Side-chain substitutions in a minibinder modelled against the antirestriction protein ArdA

The binder covers a surface of ArdA from Phenylobacterium made up of an exposed, serine-rich strand, the loop that follows it, a methionine-bearing loop nearby and the acidic end of the chain. The structures here are computed, not measured, so every effect on binding is a prediction.

Target sequence: MSWELVGAMLVEVARGRGGFGALRTWFGVAPYASSQDDELRAIAQMAGYALEAPDAFIELSADEARDALAFFAADNMVMPRGRPASAEAVQALAKGIERLGPQARFFSNGRWHEYAKSSAFSSYAISNATFDGGLIGTNGEVAFIVWAEEDD

Starting binder, 94 residues: SEVAVDVRLPREPGESAEDAYARRLATARRTAKDNFPGEIISRPRPPEIREDDPDDQLVTVRVRPARPDSDEELVPRLGIPLGGEIAGIRIRRV

Predicted structure:
């Protein structure tokens, strides 16, 4: 019943960022919500974000979510270089996503797995930072948020 | 209905073309966020950055407002008027 691997996943994202910008993380019991919008608001609130437009979020597949986390674990939103995540981080991300199971759902403000190569990247800001993005995930039993902020 | 934030700033002494692009993009995004609620569309890294690119190369960010059918949401909240330019920053309707 341990959700240790979900926590380890978030630790590896933080380690890969090395203190660059700000990173907010939380994981725990999925908050009760009567709709997907309210669920996203409740999870974002655990990291201190007041999510105004949850319907602007997009759903990602598990593979896309893993690759988005790999981006945040290895690269920057300010002038991305396409750096790959370490083998250790890749393994921790894969294990954490797998631990959540096939019913897990993932949401983001953008397709960060495509960010470094995008010609027209679309994102919806939820903070006052110049660049912000991340991932929300839930399987209905546990949920997490990891959200990065980078300024000029 | 969209707005665009255009940034045309000279490279600073010793600044690489890559760093200048990043600074212009960050300026455009900050300006967009400070003036308009909405979805921001930008190019994170152009396909090629050359050190001999123009000193004041243009970088543009677009905003798709959260409520596009309201003229009030297309009025900039800070001191650069729609269609105006201040200090190398221009806000225009697309």
């Amino acid at each position: 019943m341990s959700w240790e691997l979900v926590g380890a996943m978030l630790v590896e994202v933080a380690r890969g960022r090395g203190g660059f910008g700000a990173l907010r993380t939380w994981f725990g019991v999925a908050p009760y919500a009567s709709s997907q919008d309210d669920e996203l608001r409740a999870i974002a609130q655990m990291a201190g974000y007041a999510l105004e437009a949850p319907d602007a979020f997009i759903e990602l597949s598990a593979d896309e979510a893993r690759d988005a986390l790999a981006f945040f674990a290895a690269d920057n939103m300010v002038m991305p270089r396409g750096r790959p995540a370490s083998a250790e981080a890749v393994q921790a991300l894969a294990k954490g996503i797998e631990r959540l199971g096939p019913q897990a759902r993932f949401f983001s403000n953008g397709r960060w797995h495509e960010y470094a190569k995008s010609s027209a990247f679309s994102s919806y800001a939820i903070s006052n930072a110049t660049f912000d993005g991340g991932l929300i995930g839930t399987n209905g039993e546990v949920a997490f948020i990891v959200w990065a902020e980078e300024d000029d | 209905s969209e707005v665009a934030v255009d940034v045309r700033l000279p490279r600073e002494p010793g600044e690489s073309a890559e760093d200048a692009y990043a600074r212009r993009l960050a300026t455009a995004r900050r300006t967009a966020k400070d003036n308009f609620p909405g979805e921001i569309i930008s190019r994170p890294r152009p396909p090629e950055i050359r050190e001999d690119d123009p000193d004041d190369q243009l970088v543009t960010v677009r905003v798709r407002p959260a409520r596009p059918d309201s003229d009030e949401e297309l009025v900039p909240r800070l001191g650069i008027p729609l269609g105006g330019e201040i200090a190398g920053i221009r806000i225009r309707r697309v």

The binder's first helix lies across target Met79, Thr130 and Phe131, while its second strand pairs with the target strand at Phe121 and Ser123. All substitutions are in the binder. Each trial is made on, and compared with, the best design so far, called the parent.

Trial 1 makes Ala26→Arg and Leu58→Glu. Ala26, in the helix, touches target Phe131 and Asp152; Leu58, in a loop, has no lasting target contact. We would expect this variant to bind more strongly than the starting design. Arg26 keeps both contacts, reaches target Val78 and hydrogen-bonds to the Asp152 backbone, while binder Arg30 gains a bond to target Asn128. Glu58 stays clear of the target. A long cationic side chain plausibly suits the acidic chain end, though neither substitution is tested alone. Both are carried forward.

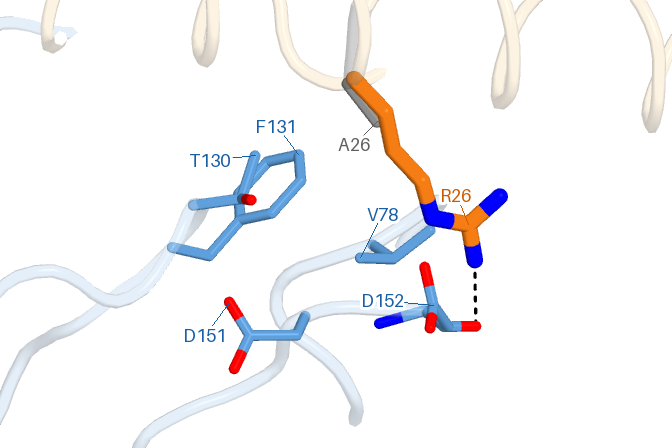
Ala26→Arg beside target Val78, Phe131 and Asp152, with the old side chain gray, the new one orange and target residues blue. Dashes in these pictures mark polar contacts in a single prediction; a bond that most other predictions lack is treated as absent in the text.

Trial 2 makes Glu18→Gln and Asp34→Glu in the helix. Glu18 rests against target Met79 and forms a salt bridge with Arg81; Asp34 grazes target Asn128. In silico, the pair should lower affinity sharply. Gln18 loses the bridge and only skims Met79, and Glu34 makes no stable contact. Binder Tyr21 also leaves Met79, and Arg30 loses its bonds to Asn128, suggesting a helix loosened at both ends.

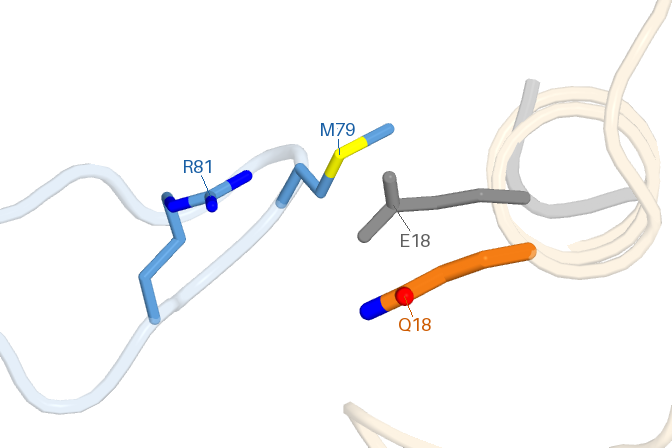
Glu18→Gln with target Met79 and Arg81.

Trial 3 makes Ile40→Asn and Ile41→Trp in the strand. Ile40 pairs through its backbone with target Ser123, and Ile41 lies against target Ala120 and Ser122. Predicted binding is much weaker. The binder shifts: Asn40 bonds to the Ser123 backbone, while Trp41 takes over the pairing and touches target Phe131. Binder Lys33 loses its salt bridge to target Asp132. The bulky indole may displace the strand, or asparagine, a poor strand former, may destabilize it.

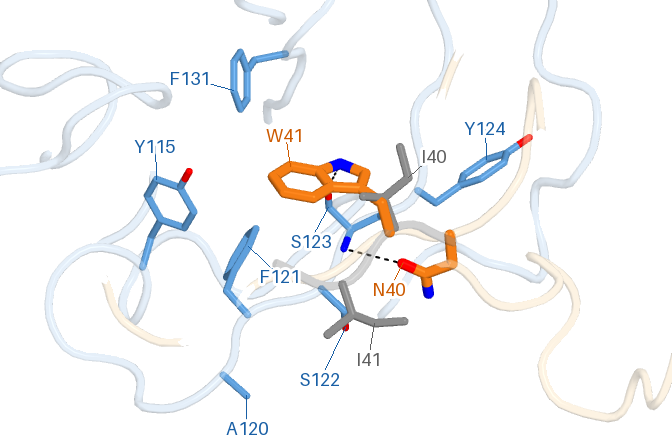
Ile40→Asn and Ile41→Trp with target Ala120 through Tyr124 and Phe131.

Trial 4 makes Arg29→Asn and Asp34→Asn. Arg29 bonds to the backbone of target Thr130 and leans on Phe131; Asp34 brushes target Asn128. Predicted affinity shows no real departure from the parent's. Asn29 preserves both interactions, and Asn34 has no lasting contact. Neither original charge appears essential, and the parent is retained.

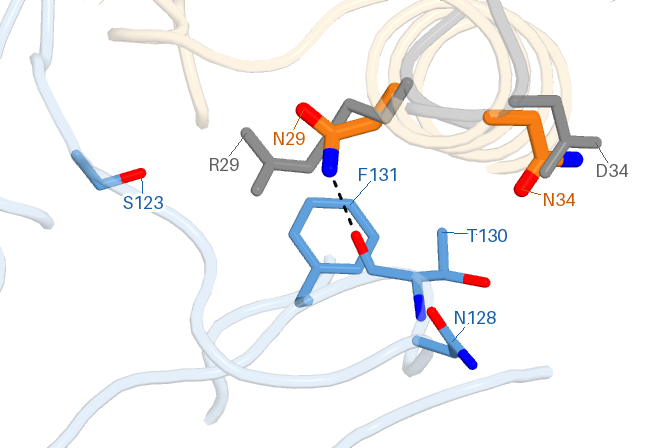
Arg29→Asn and Asp34→Asn with target Asn128, Thr130 and Phe131.

Trial 5 makes Arg26→Asn and Ile41→Tyr. Arg26 spans target Val78, Phe131 and Asp152, and Ile41 touches target Ala120 and Ser122. We would expect binding on par with the parent's. Asn26 reaches only Asp152, but the binder shifts so that Tyr41 pairs with target Ser123 and binder Glu39 with target Ala125. The new strand contacts may offset those lost by the helix.

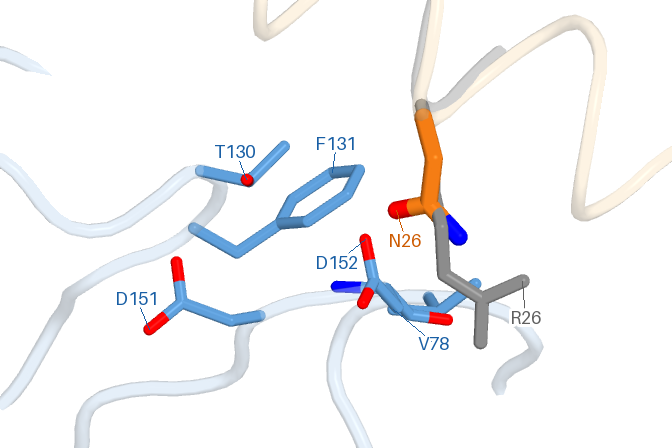
Arg26→Asn with target Val78, Phe131 and Asp152.

Trial 6 makes Arg26→Lys and Arg45→Phe. Arg26 bonds to the backbone of target Asp152; Arg45, in a loop, touches target Met79 and Pro80 close to the like-charged Arg81. In the model, these changes should reduce affinity. Lys26 keeps the bond but trades target Phe131 for Thr130. Phe45 keeps both contacts without the repulsion, yet binder Glu18 and Tyr21 lose hold of Met79, which may outweigh that relief.

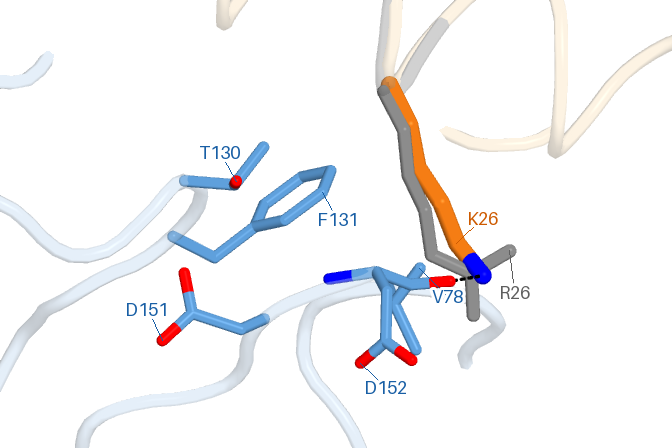
Arg26→Lys with target Val78, Thr130, Phe131 and Asp152.

Trial 7 makes Glu18→Lys and Arg26→Tyr. Glu18 contacts target Met79 and Arg81, and Arg26 contacts target Val78, Phe131 and Asp152. Computed binding is about the same. Lys18 stays on Met79 despite facing a like charge, while Tyr26 loses the backbone bond but spreads onto target Thr130 and Asp151. Unless the ring compensates, the Arg81 salt bridge is dispensable, so its loss alone probably does not explain trial 2.

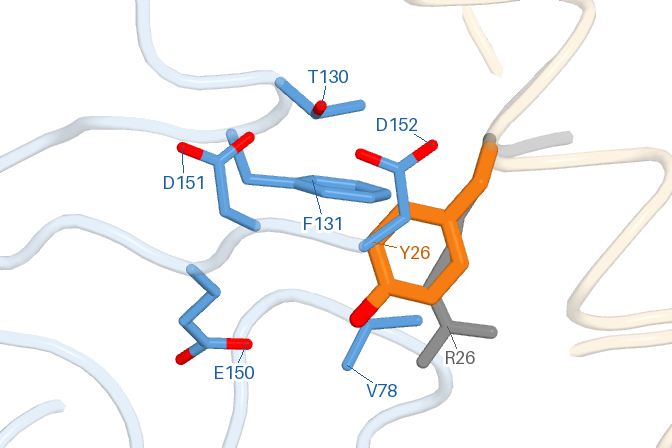
Arg26→Tyr with target Val78, Thr130, Phe131, Asp151 and Asp152.

Trial 8 makes Arg30→Gln and Arg45→Asp. Arg30, in the helix, hydrogen-bonds to target Asn128 and Thr130 and forms a salt bridge with Asp151; Arg45 lies against target Met79 and Pro80. Predicted affinity falls far below the parent's. The complex cannot be modelled reliably, so no new contacts can be described. Glutamine lacks arginine's charge and reach, and aspartate offers little nonpolar surface, so either could be responsible.

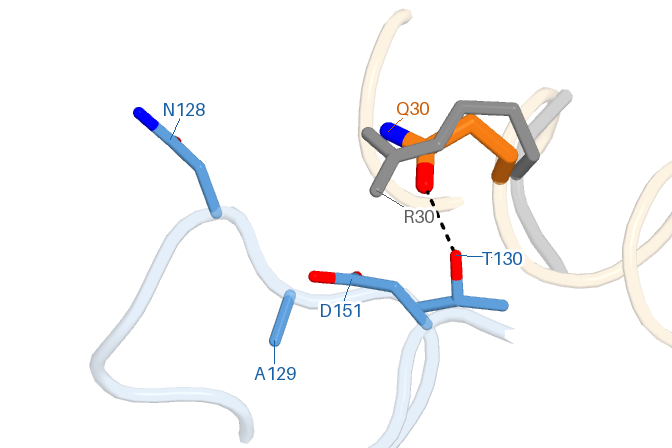
Arg30→Gln with target Asn128, Thr130 and Asp151.

Trial 9 makes Ala22→Thr and Arg30→Leu. Ala22 sits against target Met79, and Arg30 links target Asn128, Thr130 and Asp151. We would expect weaker binding than the parent's. Thr22 leaves Met79 and only skirts target Val78 and Asp152. Leu30 grazes the loop but can form no side-chain hydrogen bond or salt bridge, and binder Lys33 loses its bridge to target Asp132. The missing polar network is a likely cause, although threonine may also fit the helix poorly.

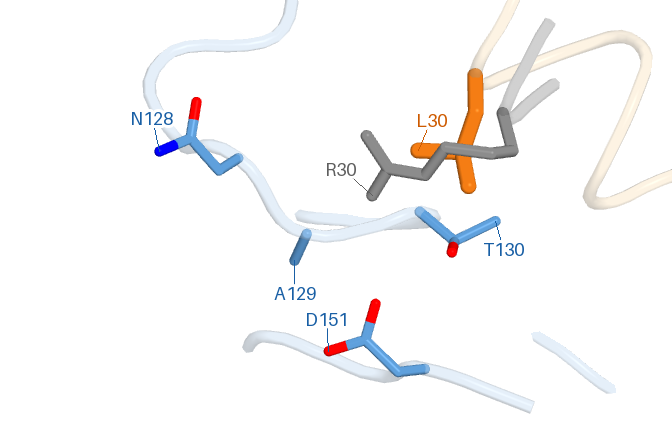
Arg30→Leu with target Asn128, Ala129, Thr130 and Asp151.

Trial 10 makes Glu18→Asp and Pro44→Lys. Glu18 reaches target Met79 and Arg81, while Pro44, at the end of the strand, nestles among target Pro80, Tyr115, Ser118 and Phe121. In silico, affinity should drop steeply. No dependable binding arrangement emerges. A flexible, charged lysine may be ill suited to replace a rigid ring in this partly aromatic hollow, but the shorter side chain at 18 could contribute.

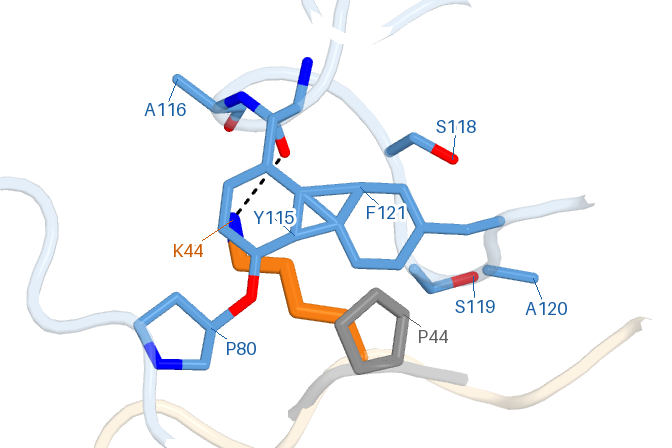
Pro44→Lys with target Pro80, Tyr115, Ser118 and Phe121.

Trial 11 makes Tyr21→Arg and Leu25→Ile in the helix. Tyr21 contacts target Met79, and Leu25 contacts target Phe131. Binding is predicted to be far weaker. The binder's placement is too uncertain to assign contacts. One substitution brings charge to a nonpolar patch and the other puts a β-branched residue in a helix; either might spoil the fit.

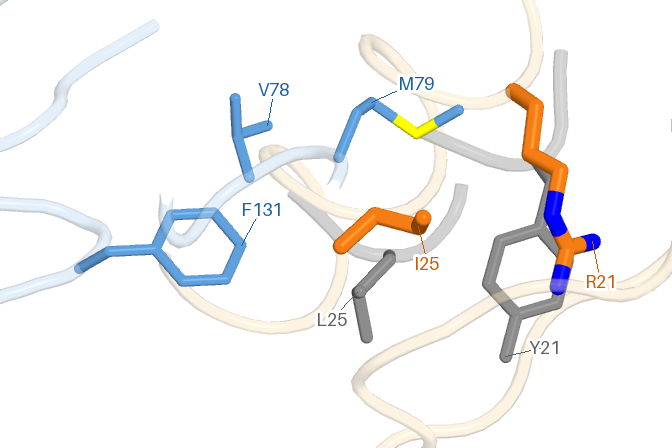
Tyr21→Arg and Leu25→Ile with target Val78, Met79 and Phe131.

Trial 12 makes Arg29→Phe and Asp34→Asn. Arg29 engages target Thr130 and Phe131, and Asp34 lies at the fringe of target Asn128. Modelled affinity stays level with the parent's. Phe29 keeps the Phe131 contact without the bond to Thr130, and Asn34 again stands clear. Since this variant differs from that of trial 4 only at position 29, the bond appears replaceable.

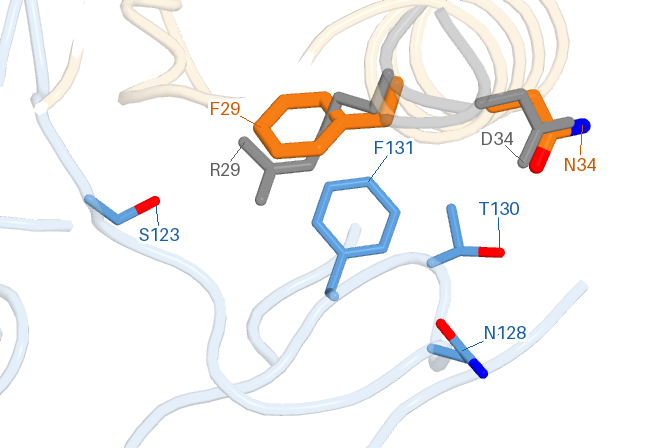
Arg29→Phe and Asp34→Asn with target Asn128, Thr130 and Phe131.

Trial 13 makes Arg29→Tyr and Ile41→Met. The old residues touch target Thr130 and Phe131, and target Ala120 and Ser122, respectively. We would expect binding comparable to the parent's. Tyr29 retains only Phe131 and Met41 only Ser122. Binder Arg30 loses its salt bridge to target Asp151 while binder Arg67 gains one to target Asp55, so gains and losses may balance.

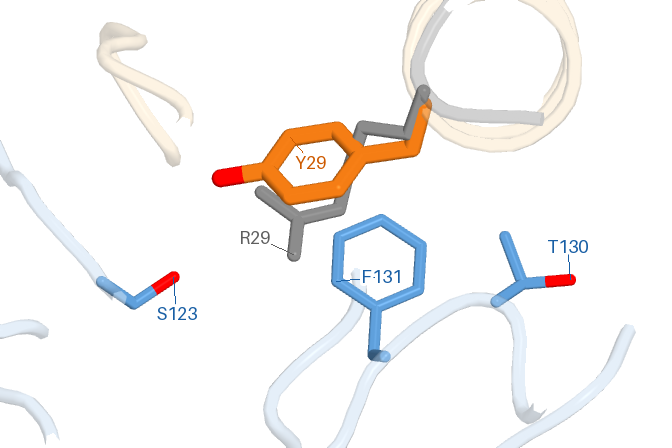
Arg29→Tyr with target Ser123, Thr130 and Phe131.

Trial 14 makes Glu39→Arg and Ile40→Gln. Glu39, just before the strand, hydrogen-bonds to target Ser122, and Ile40 pairs with target Ser123. By computation, the changes should leave affinity essentially unaltered. Arg39 pairs with the backbone of target Ala125, and Gln40 bonds to Ser122 and the Tyr124 backbone. Binder Ile41 takes over Ser123, while binder Ser42 loses its pairing with target Phe121. The strand seems to exchange one register for another of similar worth.

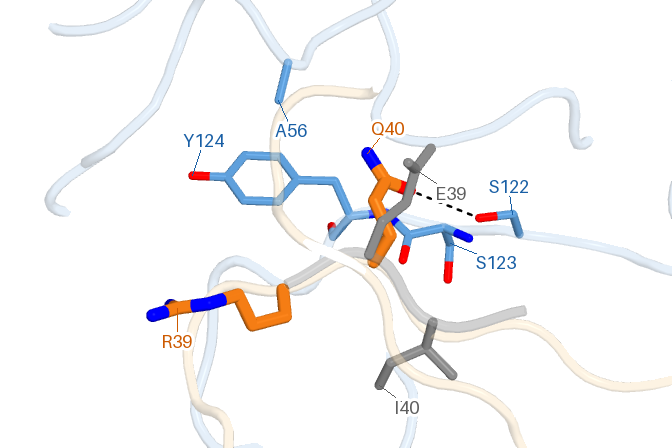
Glu39→Arg and Ile40→Gln with target Ser122, Ser123 and Tyr124.

Trial 15 makes Arg29→Lys and Arg30→His. Arg29 contacts target Thr130 and Phe131; Arg30 bonds to target Asn128, Thr130 and Asp151. Predicted binding is markedly weaker. Lys29 keeps only Phe131, and His30 hardly reaches Thr130. Because position 29 accepts quite different residues in other trials, the short, mostly neutral histidine is the likelier cause.

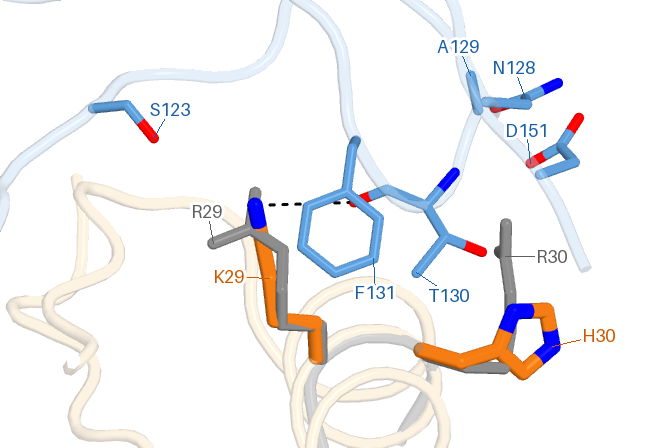
Arg29→Lys and Arg30→His with target Asn128, Thr130, Phe131 and Asp151.

Trial 16 makes Glu39→Thr and Arg43→Tyr. Glu39 bonds to target Ser122, and Arg43, in the strand, touches target Ser119. Predicted affinity improves on the parent's. Tyr43 hydrogen-bonds to target Tyr115, lies against Phe121 and pairs with its backbone. Thr39 pairs with target Ala125, and binder Ile41 replaces Ile40 opposite target Ser123. The register resembles that of trial 14, but an aromatic residue now appears to secure its far end. Both substitutions are carried forward.

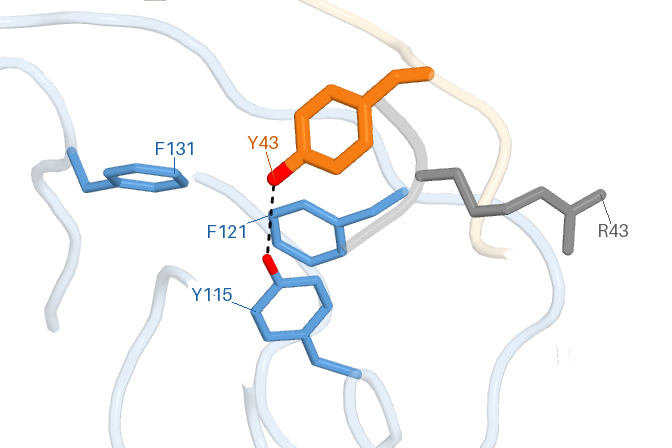
Arg43→Tyr with target Tyr115, Phe121 and Phe131, the old binder laid onto the new pose.

Trial 17 makes Arg26→Tyr and Tyr43→Ser. In the new parent, Arg26 touches target Val78 and Asp152, and Tyr43 engages target Tyr115 and Phe121. We would expect far weaker binding. Tyr26 makes broad contact and bonds to the backbone of target Asp151, but Ser43 only brushes target Ser118 and Ser119, and the strand slips back to its earlier register. As Tyr26 is tolerated in trial 7, this suggests that the ring at 43 holds the new arrangement.

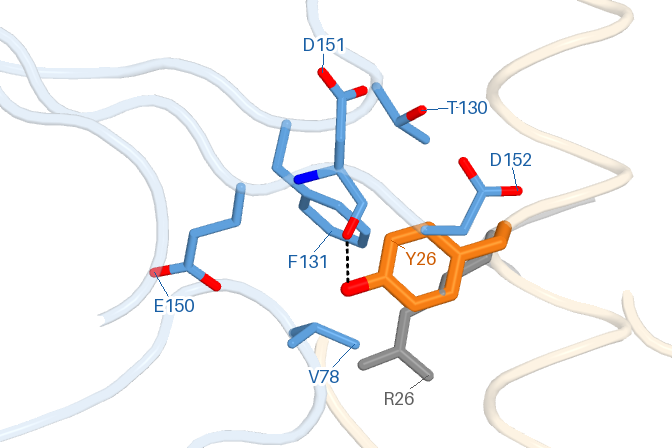
Arg26→Tyr with target Val78, Thr130, Phe131, Asp151 and Asp152.

Trial 18 makes Ile41→Phe and Ile49→Val. Ile41 pairs with target Ser123, and Ile49, in a loop, rests on target Met79. In silico, the pair should lower affinity. Phe41 keeps the pairing and adds contact with target Ala125, whereas the shorter Val49 scarcely meets Met79, and binder Lys33 loses contact with target Ala129. Reduced cover of the methionine is a plausible cause, though a cost from the ring is not excluded.

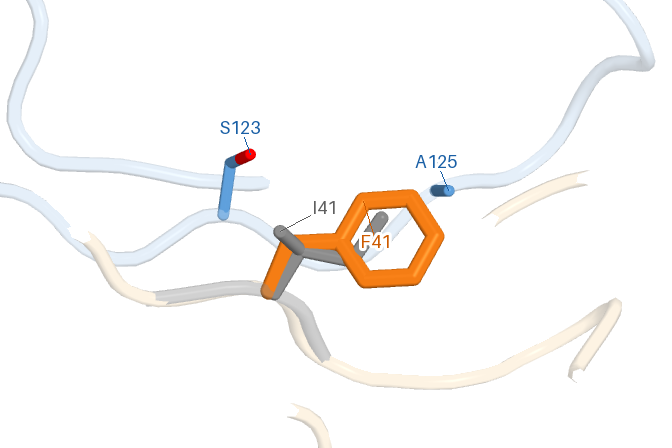
Ile41→Phe with target Ser123 and Ala125.

The best design overall is that of trial 16, carrying Ala26→Arg, Leu58→Glu, Glu39→Thr and Arg43→Tyr. Its interface is modelled with confidence, and it is predicted to bind far better than the starting design.

Final binder: SEVAVDVRLPREPGESAEDAYARRLRTARRTAKDNFPGTIISYPRPPEIREDDPDDQEVTVRVRPARPDSDEELVPRLGIPLGGEIAGIRIRRV

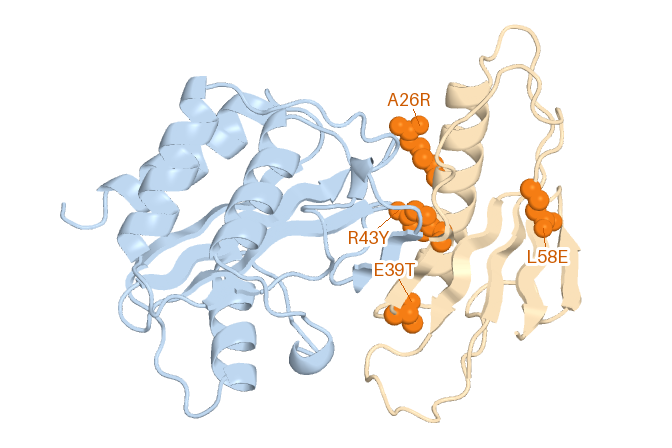
The final complex, with the target pale blue, the binder pale orange and side chains that differ from the start as orange spheres.

The predictions favor a binder that combines strand pairing, a polar grip on the loop and nonpolar cover, although paired substitutions leave individual contributions inferred. Binder positions 39, 41 and 43 pair with the backbone of target Ala125, Ser123 and Phe121. Threonine and isoleucine serve at the first two, and tyrosine at 43 adds ring contact and a bond to target Tyr115. In this register, binder Arg45 occupies the site among target Pro80, Tyr115 and Phe121 first held by Pro44.

On the helix, the models favor long, cationic hydrogen-bond donors: Arg30 toward target Asn128, Thr130 and Asp151, and Lys33, never varied, toward the loop backbone and Asp132. Position 26 suits a large residue such as arginine or tyrosine, and position 29 accepts polar or aromatic side chains against target Phe131. Binder Leu25 also covers Phe131, while Glu18, Tyr21 and Ile49 cover target Met79. The predictions argue against shorter or neutral residues at 30, serine at 43, lysine at 44, the Asn40 and Trp41 combination, and changes that uncover the methionine.